# A helical minibinder against a Brachyspira repeat protein

A tyrosine near the start of the target's chain sat in the middle of this site, with two of the binder's helices gathered around it. The target was a tetratricopeptide repeat protein from Brachyspira, possibly just one domain of it, and the binder was a minibinder of 83 residues.

Target sequence: CNLGQYEEAIKDYNKTMELDHNESSDVYNNRGIAKYNLGQHEEAIKDYNKAIELNPNESAAYNNRGAAKKKLGQYEDALKDCKNALELCPNDKLFKENIKNIQNQYGLR

Starting binder: SEVAELGEEMEELEEELIEDLQDGDEERADRRKGRAFRRLRRRARRDADGGDEAEAEARVRRVRFAFMVLSARLGAPLPPEDD

Folding the sequences together gives this model.
């Protein structure tokens, strides 16, 4: 699940820069990542939704959607997304840490 | 390859950042991210070999994208580009 995740994401990015003929799950996930980093969290979620629709087993898209929801203060929904990511990839240490961080922020309320 | 090497660097960075966060030291995690971002962008420019500007830009764009992936995974902002 985690092995080579960055390498595969960079390869997908390279393909997107060469030709954009397909509307695949990876393309929408990468677009969501770009929007997230521009602070466009609601727009990023729309792209992550499409990525998940096209590939419901893409753990990165669930985690990334959770991160965007956290930025919007949607902690319960963010937690559901991060838990789904962890169910798909149980050995991902970052998903576990993300869940703990959301629980701490939500619990402080 | 360049992409595989970058991927390995990012995986190692992520594990170090997870350790920083488990220690509760967000400031150290942020400093580590920033140093790595600057270091890898500088390396990408050097590895473009002899000033092919298009190749240097492509390598730097891949580093930036790798850090965009990391920031999204962490739920954190992209490190400053102060290099």
């Amino acid at each position: 699940c985690n092995l080579g995740q960055y390498e595969e994401a960079i390869k997908d990015y390279n393909k997107t820069m060469e030709l954009d003929h397909n509307e695949s799950s990876d393309v929408y996930n990468n677009r969501g990542i770009a929007k997230y980093n521009l602070g466009q969290h609601e727009e990023a979620i729309k792209d992550y939704n499409k990525a998940i629709e096209l590939n419901p087993n893409e753990s990165a898209a669930y985690n990334n959607r959770g991160a965007a929801k956290k930025k919007l203060g949607q902690y319960e929904d963010a937690l559901k997304d991060c838990k789904n990511a962890l169910e798909l990839c149980p050995n991902d240490k970052l998903f576990k840490e993300n869940i703990k961080n959301i629980q701490n922020q939500y619990g402080l309320r | 390859s360049e992409v595989a090497e970058l991927g390995e660097e990012m995986e190692e960075l992520e594990e170090e950042l997870i350790e920083d966060l488990q220690d509760g030291d967000e400031e150290r995690a942020d400093r580590r991210k920033g140093r790595a971002f600057r270091r890898l962008r500088r390396r990408a420019r050097r590895d473009a070999d002899g000033g092919d500007e298009a190749e240097a830009e492509a390598r730097v764009r891949r580093v930036r994208f790798a850090f965009m992936v990391l920031s999204a995974r962490l739920g954190a902002p992209l490190p400053p580009e102060d290099d």

The structures and binding effects described here were all inferred by computation, and none was measured.

That tyrosine was the target's Y6. The binder's first and third helices met it and its neighbor I10, while the third helix and the following loop also reached the target's I33, Y36 and N37. Another part of the site lay around the target's D92, K93, L94 and E97. Each new design was made from the current lead, the best design up to that point, and compared with it.

## V69I

The first design, V69I, was superior by the score and became the current lead. In the binder's third helix, valine had rested against the target's Y6. Isoleucine kept that contact and also reached the target's A9, so its one extra carbon probably filled a little more of this nonpolar patch.

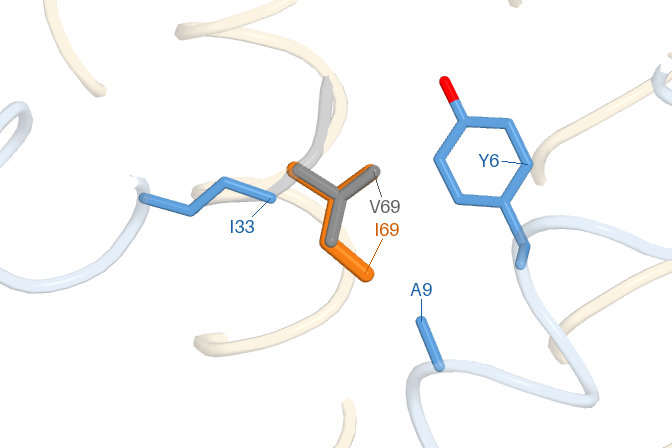
V69I beside the target's Y6, A9 and I33, with the old side chain in gray, the new one in orange and target residues in blue. These views use one predicted model apiece and draw its polar contacts as dashes; the text follows the consensus of the predictions, so the two can differ.

## A4E

A4E left predicted binding about the same, and the current lead stayed. Alanine in the first helix had only grazed the target's E7. Glutamate lay against it but brought two negative charges together, so added contact and repulsion may have cancelled.

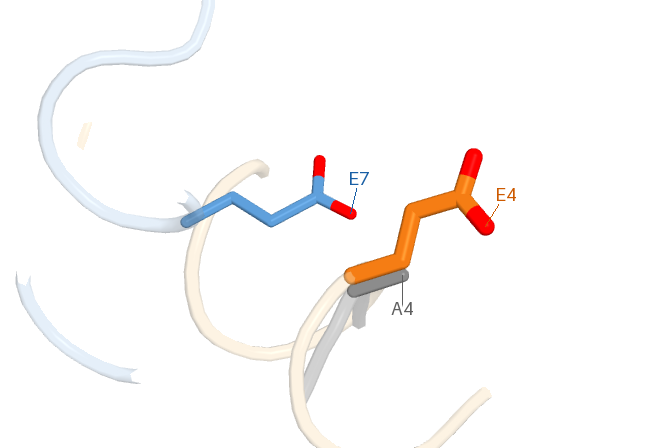
A4E with the target's E7.

## E81R

With E81R, the design was far inferior by the score. Neither side chain at this position in the binder's final loop held a lasting contact with the target. Elsewhere, the binder's R73 lost its backbone hydrogen bond to the target's N63. The local contacts did not explain so large an effect from this charge reversal.

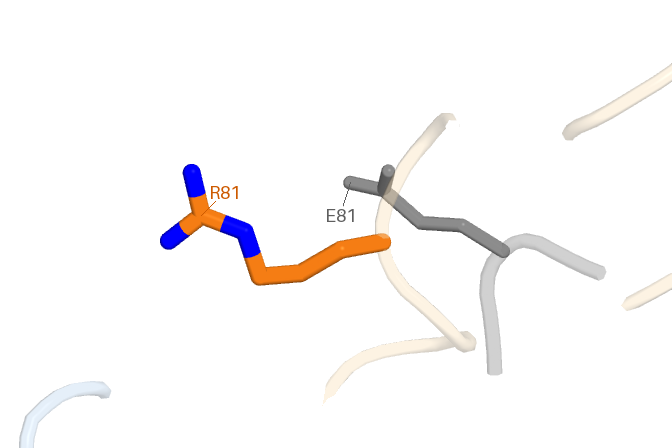
E81R, with no target residue near enough to draw.

## L70H

L70H was predicted to weaken binding. Leucine in the third helix had leaned on the target's Y6, and histidine both kept that contact and added a hydrogen bond to it. A polar group must give up water to enter an interface, and perhaps the new bond did not repay that cost.

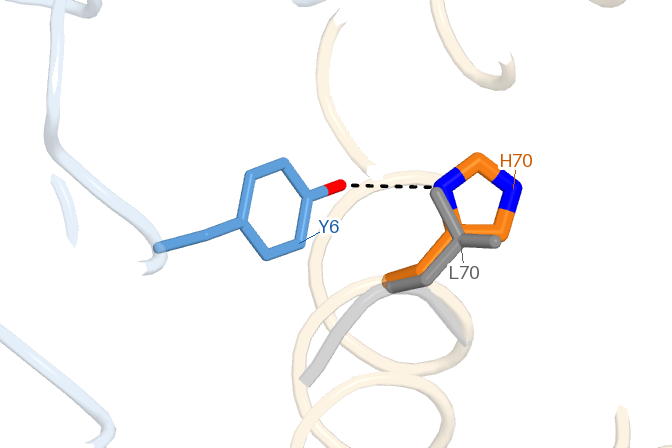
L70H with the target's Y6.

## E14A

E14A was expected to weaken binding greatly, and the binder could no longer be placed reliably. This glutamate in the first helix had hydrogen-bonded to the target's Y6 and touched L94, while sitting near the negative charge of D92. Alanine could neither make that bond nor reach as far, which suggested that the contacts outweighed any repulsion.

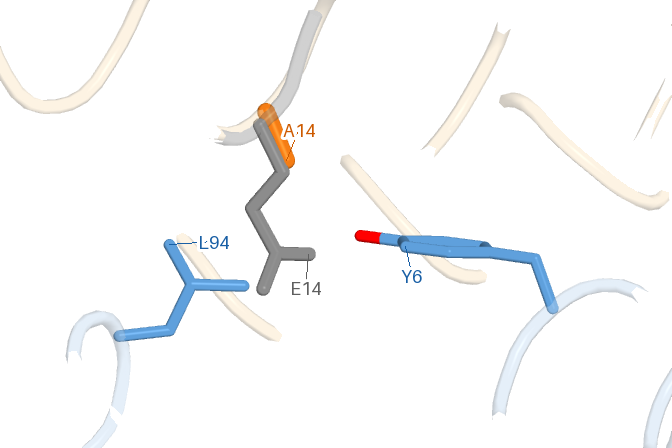
E14A with the target's Y6 and L94.

## Q22E, M68V and A76Q

Together, Q22E, M68V and A76Q were far inferior by the score, leaving the binder's position uncertain. The binder's Q22 had brushed the target's E97, and its A76 had made a backbone hydrogen bond to the target's Y36. Its M68 had spread across the target's I33, A34 and N37, with a backbone hydrogen bond to the last. Short, branched valine might not span that surface, but no single substitution could be blamed.

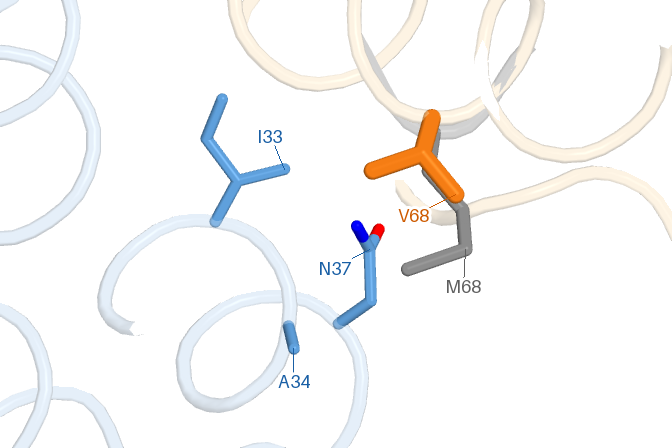
M68V with the target's I33, A34 and N37.

## R73H

R73H brought a large predicted weakening of binding, with no dependable model of the complex. This arginine in the third helix had formed a salt bridge with the target's D92, a hydrogen bond to Q5 and backbone hydrogen bonds to N63 and N98, and had lain against L94. Histidine, shorter and mostly uncharged, probably could not sustain that network.

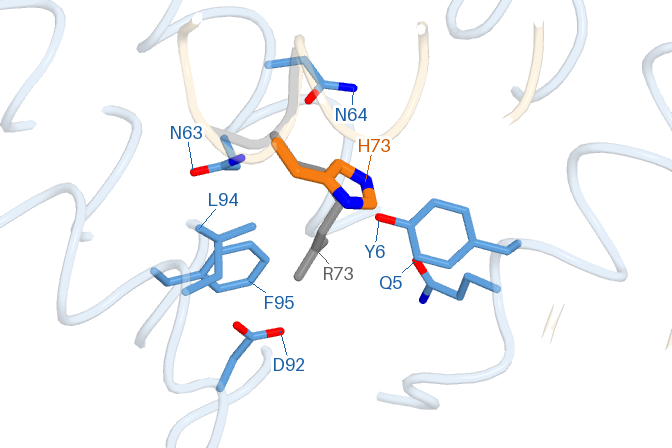
R73H among the target's Q5, Y6, N63, N64, D92, L94 and F95.

## A4E, Q22E and L40A

The design combining A4E, Q22E and L40A scored about level with the current lead and was not kept. The new glutamates made fuller contact with the target's E7 and E97, respectively, each beside a charge of its own sign. Position 40, in the binder's second helix, stayed clear of the target. Because Q22E was tolerated here, M68V or A76Q seemed a likelier cause of the earlier loss.

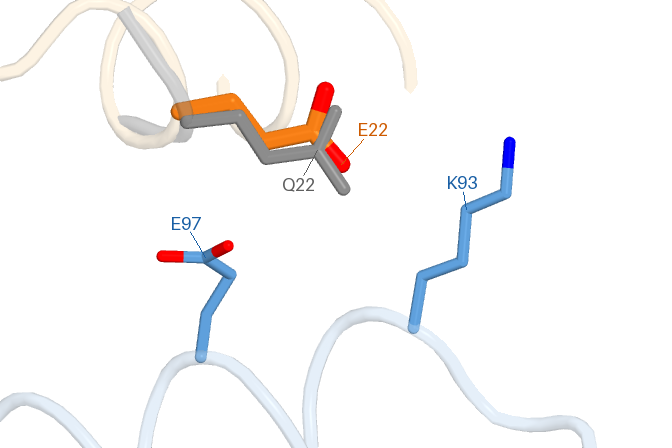
Q22E with the target's K93 and E97.

## F65Y

F65Y made no appreciable difference to the score, so phenylalanine remained. Its ring, on the third helix, had contacted the target's I10, Y13 and N30. Tyrosine preserved the first two contacts and hydrogen-bonded to N30. The shared aromatic ring apparently mattered more than the hydroxyl.

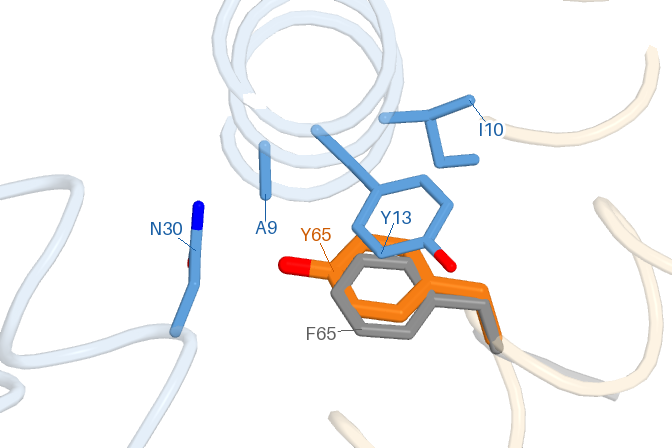
F65Y with the target's A9, I10, Y13 and N30.

## R73M

R73M proved far inferior by the score and gave no trustworthy placement. Methionine is long and flexible, but it could not replace arginine's salt bridge to the target's D92 or its hydrogen bond to Q5. Taken with histidine, this suggested that the position needed both reach and a positive, hydrogen-bonding tip.

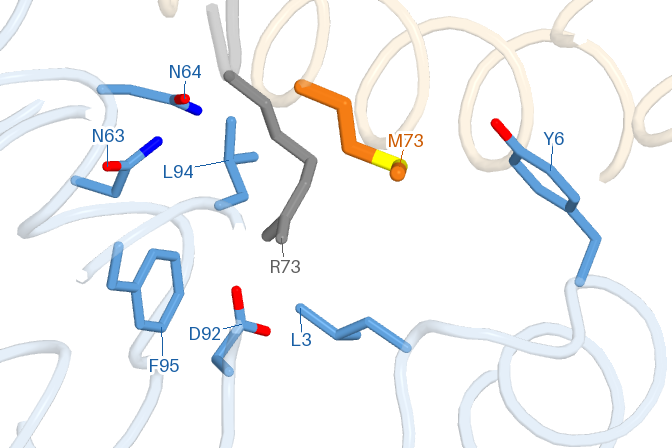
R73M among the target's L3, Y6, N63, N64, D92, L94 and F95.

## M68Y

For M68Y, predicted binding weakened sharply, and the arrangement of the two proteins became unclear. Methionine had fitted along the target's I33, A34 and N37. A rigid ring may have been unable to follow that surface as a flexible, unbranched chain could.

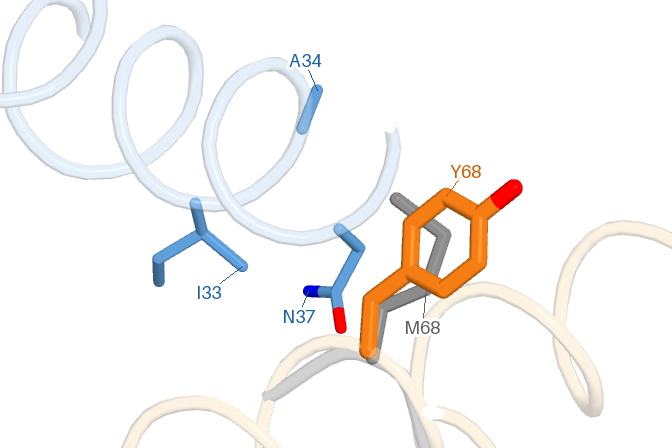
M68Y with the target's I33, A34 and N37.

## L21N, A66W and R73H

L21N, A66W and R73H yielded a design far inferior by the score, without a reliable docked position. The binder's L21 had touched the target's E97, and its small A66 had sat against the target's I10, where tryptophan might be crowded. R73H had caused a large loss alone, however, so little could be learned about the other two.

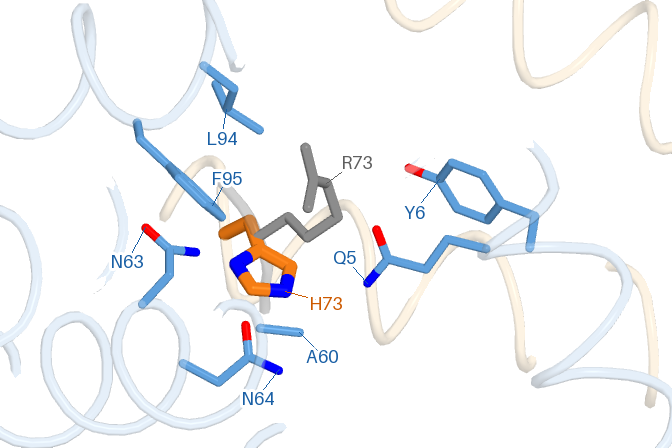
R73H, with the variant laid onto the earlier design's pose, near the target's Q5, Y6, N63, L94 and F95.

## E11D, L70V and R73H

A design carrying E11D, L70V and R73H was predicted to weaken binding severely, and its interface could not be resolved. The binder's E11 had hydrogen-bonded to the backbone of the target's G4, and its L70 had met the target's Y6. Both replacements shortened the side chain, but losing R73 could have accounted for the result by itself.

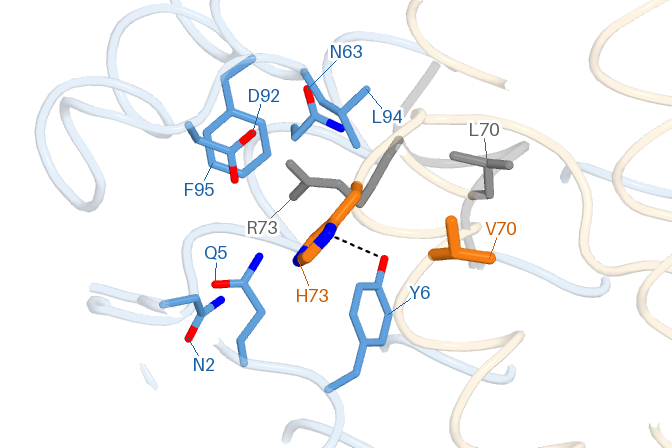
R73H and L70V near the target's Q5, Y6, N63, D92 and L94.

## A76S

A76S was predicted to strengthen binding, and it joined V69I in the current lead. In the loop after the third helix, serine made the same backbone hydrogen bond to the target's Y36 as alanine had. The contacts did not explain the gain, though a small polar side chain may have suited the loop.

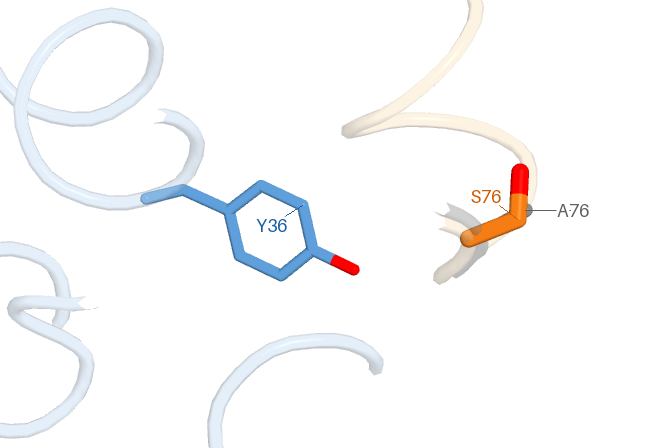
A76S with the target's Y36.

## V3Y

The score was essentially unchanged by V3Y, which was set aside. Valine near the start of the first helix had touched the target's E7 and I10. Tyrosine kept I10, exchanged E7 for K11 and hydrogen-bonded to the target's N14. This edge of the site seemed to accept either arrangement.

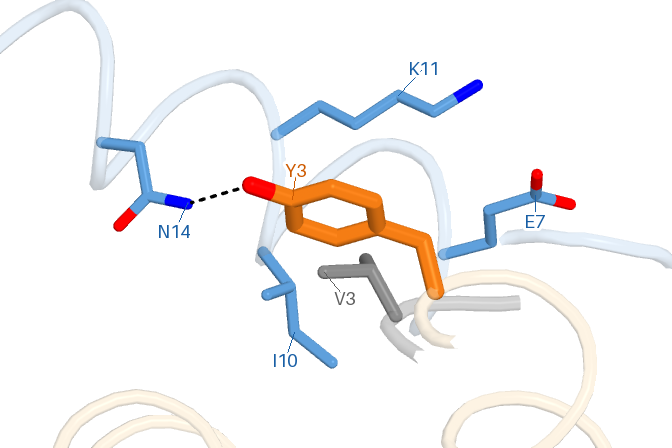
V3Y with the target's E7, I10, K11 and N14.

## R62M, I69W and L78T

The combination of R62M, I69W and L78T was inferior by the score, despite several new contacts. Methionine kept arginine's contact with the target's I10 and added N14. Tryptophan extended beyond the target's Y6 and A9 to I33 and A60. Threonine hydrogen-bonded to the target's N37, which leucine had only skimmed.

Elsewhere, the binder's E11 and R73 gained contacts with the target's Q5, and its F65 with A9, but its A72 and S76 both lost the target's Y36. The bulky tryptophan may have shifted the helix, although its effect was not isolated.

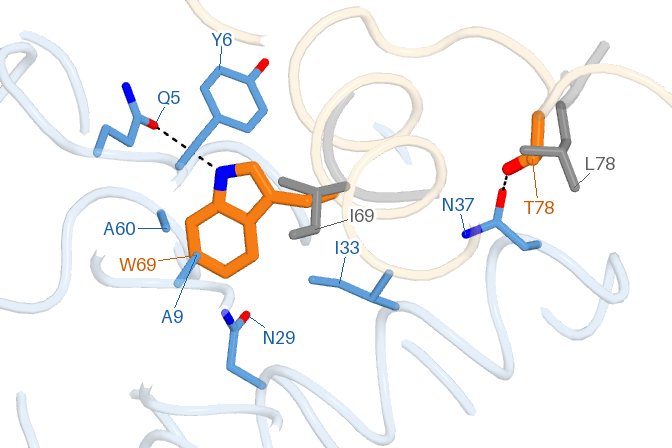
I69W and L78T near the target's Y6, A9, I33, N37 and A60.

## A4E, R62K and L78F

A4E, R62K and L78F made a design that was superior by the score, and all three entered the current lead. Glutamate again lay against the target's similarly charged E7. Lysine retained arginine's contact with the target's I10, and phenylalanine, like leucine, only brushed the target's N37. A4E alone had been neutral in an earlier lead, hinting at a role for the other two, but the contacts offered no clear explanation.

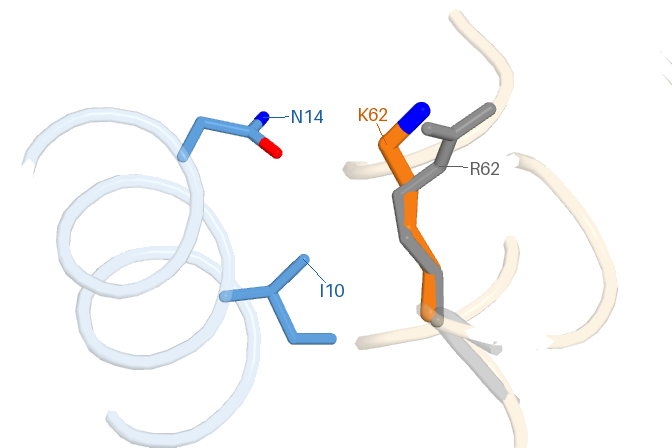
R62K with the target's I10 and N14.

## R61M

R61M neither strengthened nor weakened predicted binding appreciably, and it was not retained. Arginine in the third helix had made no persistent contact with the target. Methionine just reached the target's Y13, and the binder's F65 picked up the target's A9, additions that were apparently too minor to matter.

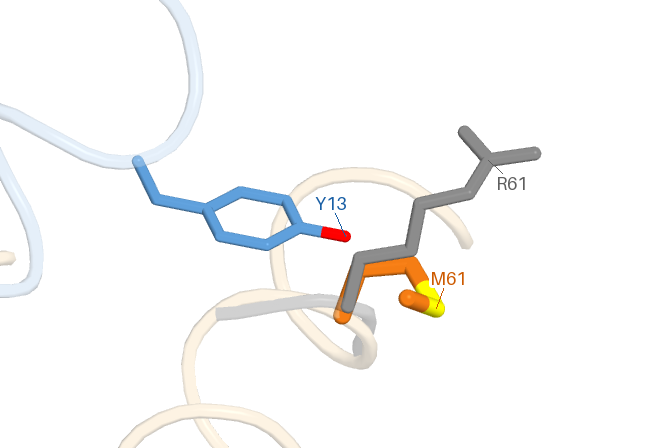
R61M with the target's Y13.

## G7I, Q22N and S76M

With G7I, Q22N and S76M, the design was far inferior by the score, and no convincing complex emerged. The binder's G7 had lain just within reach of the target's Y6 and E7, perhaps leaving little room for isoleucine. Its Q22 had grazed the target's E97, and its S76 had made the backbone bond to the target's Y36. Crowding at position 7 or 76 was plausible, but neither was tested separately.

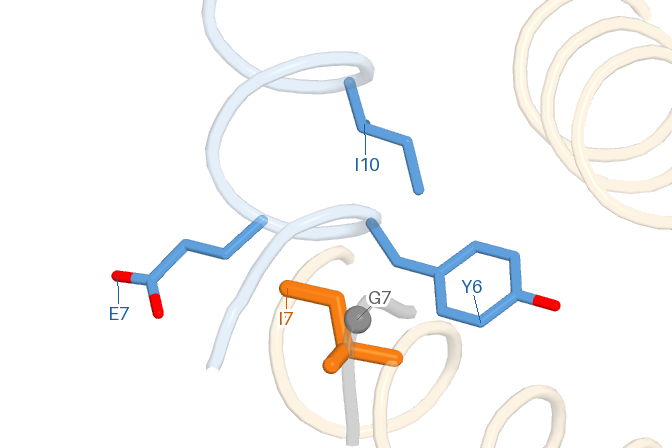
G7I with the target's Y6, E7 and I10.

## The resulting binder

The best design overall carried A4E, R62K, V69I, A76S and L78F. It was far superior to the start by the score, and its interface was predicted with confidence.

Final binder: SEVEELGEEMEELEEELIEDLQDGDEERADRRKGRAFRRLRRRARRDADGGDEAEAEARVRKVRFAFMILSARLGSPFPPEDD

Most of the original contacts survived. The binder's E15 now formed a salt bridge with the target's K93, while its I69 still met the target's Y6 but no longer showed the contact with A9.

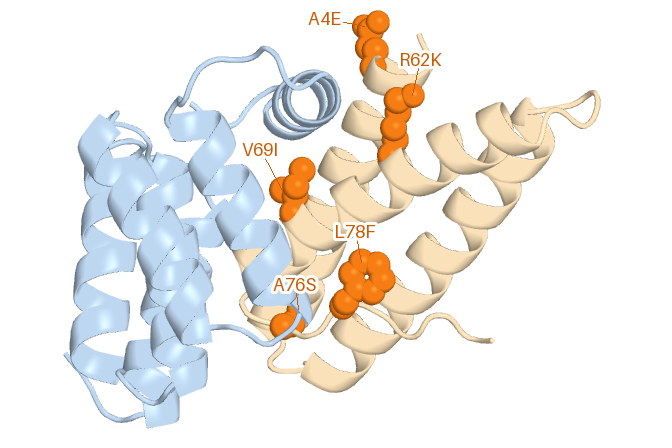
The whole final complex, with the target in pale blue, the binder in pale orange and side chains that differed from the start as orange spheres.

## What the predictions favored

The predictions favored three binder residues that each suffered badly when replaced alone: glutamate at 14 to hydrogen-bond with the target's Y6, flexible methionine at 68 across the target's I33, A34 and N37, and arginine at 73 to pair with the target's D92 and bond to Q5.

Around these, they favored medium-sized nonpolar side chains against the target's Y6, with isoleucine at binder position 69 and leucine at 70. Either phenylalanine or tyrosine served at 65, over the target's I10 and Y13. Serine was preferred at 76, where the backbone held the target's Y36. Lysine at 62 and phenylalanine at 78 were supported only as part of a combination, while positions 3, 4 and 61 tolerated the changes tried.

The predictions argued against histidine at binder position 70 and arginine at 81, even though the latter lay outside the interface. Larger side chains at 7, 66, 69 and 76 remained suspect, on evidence from combined substitutions only. Extra hydrogen bonds did not by themselves improve a design, and every gain came with the central contacts intact.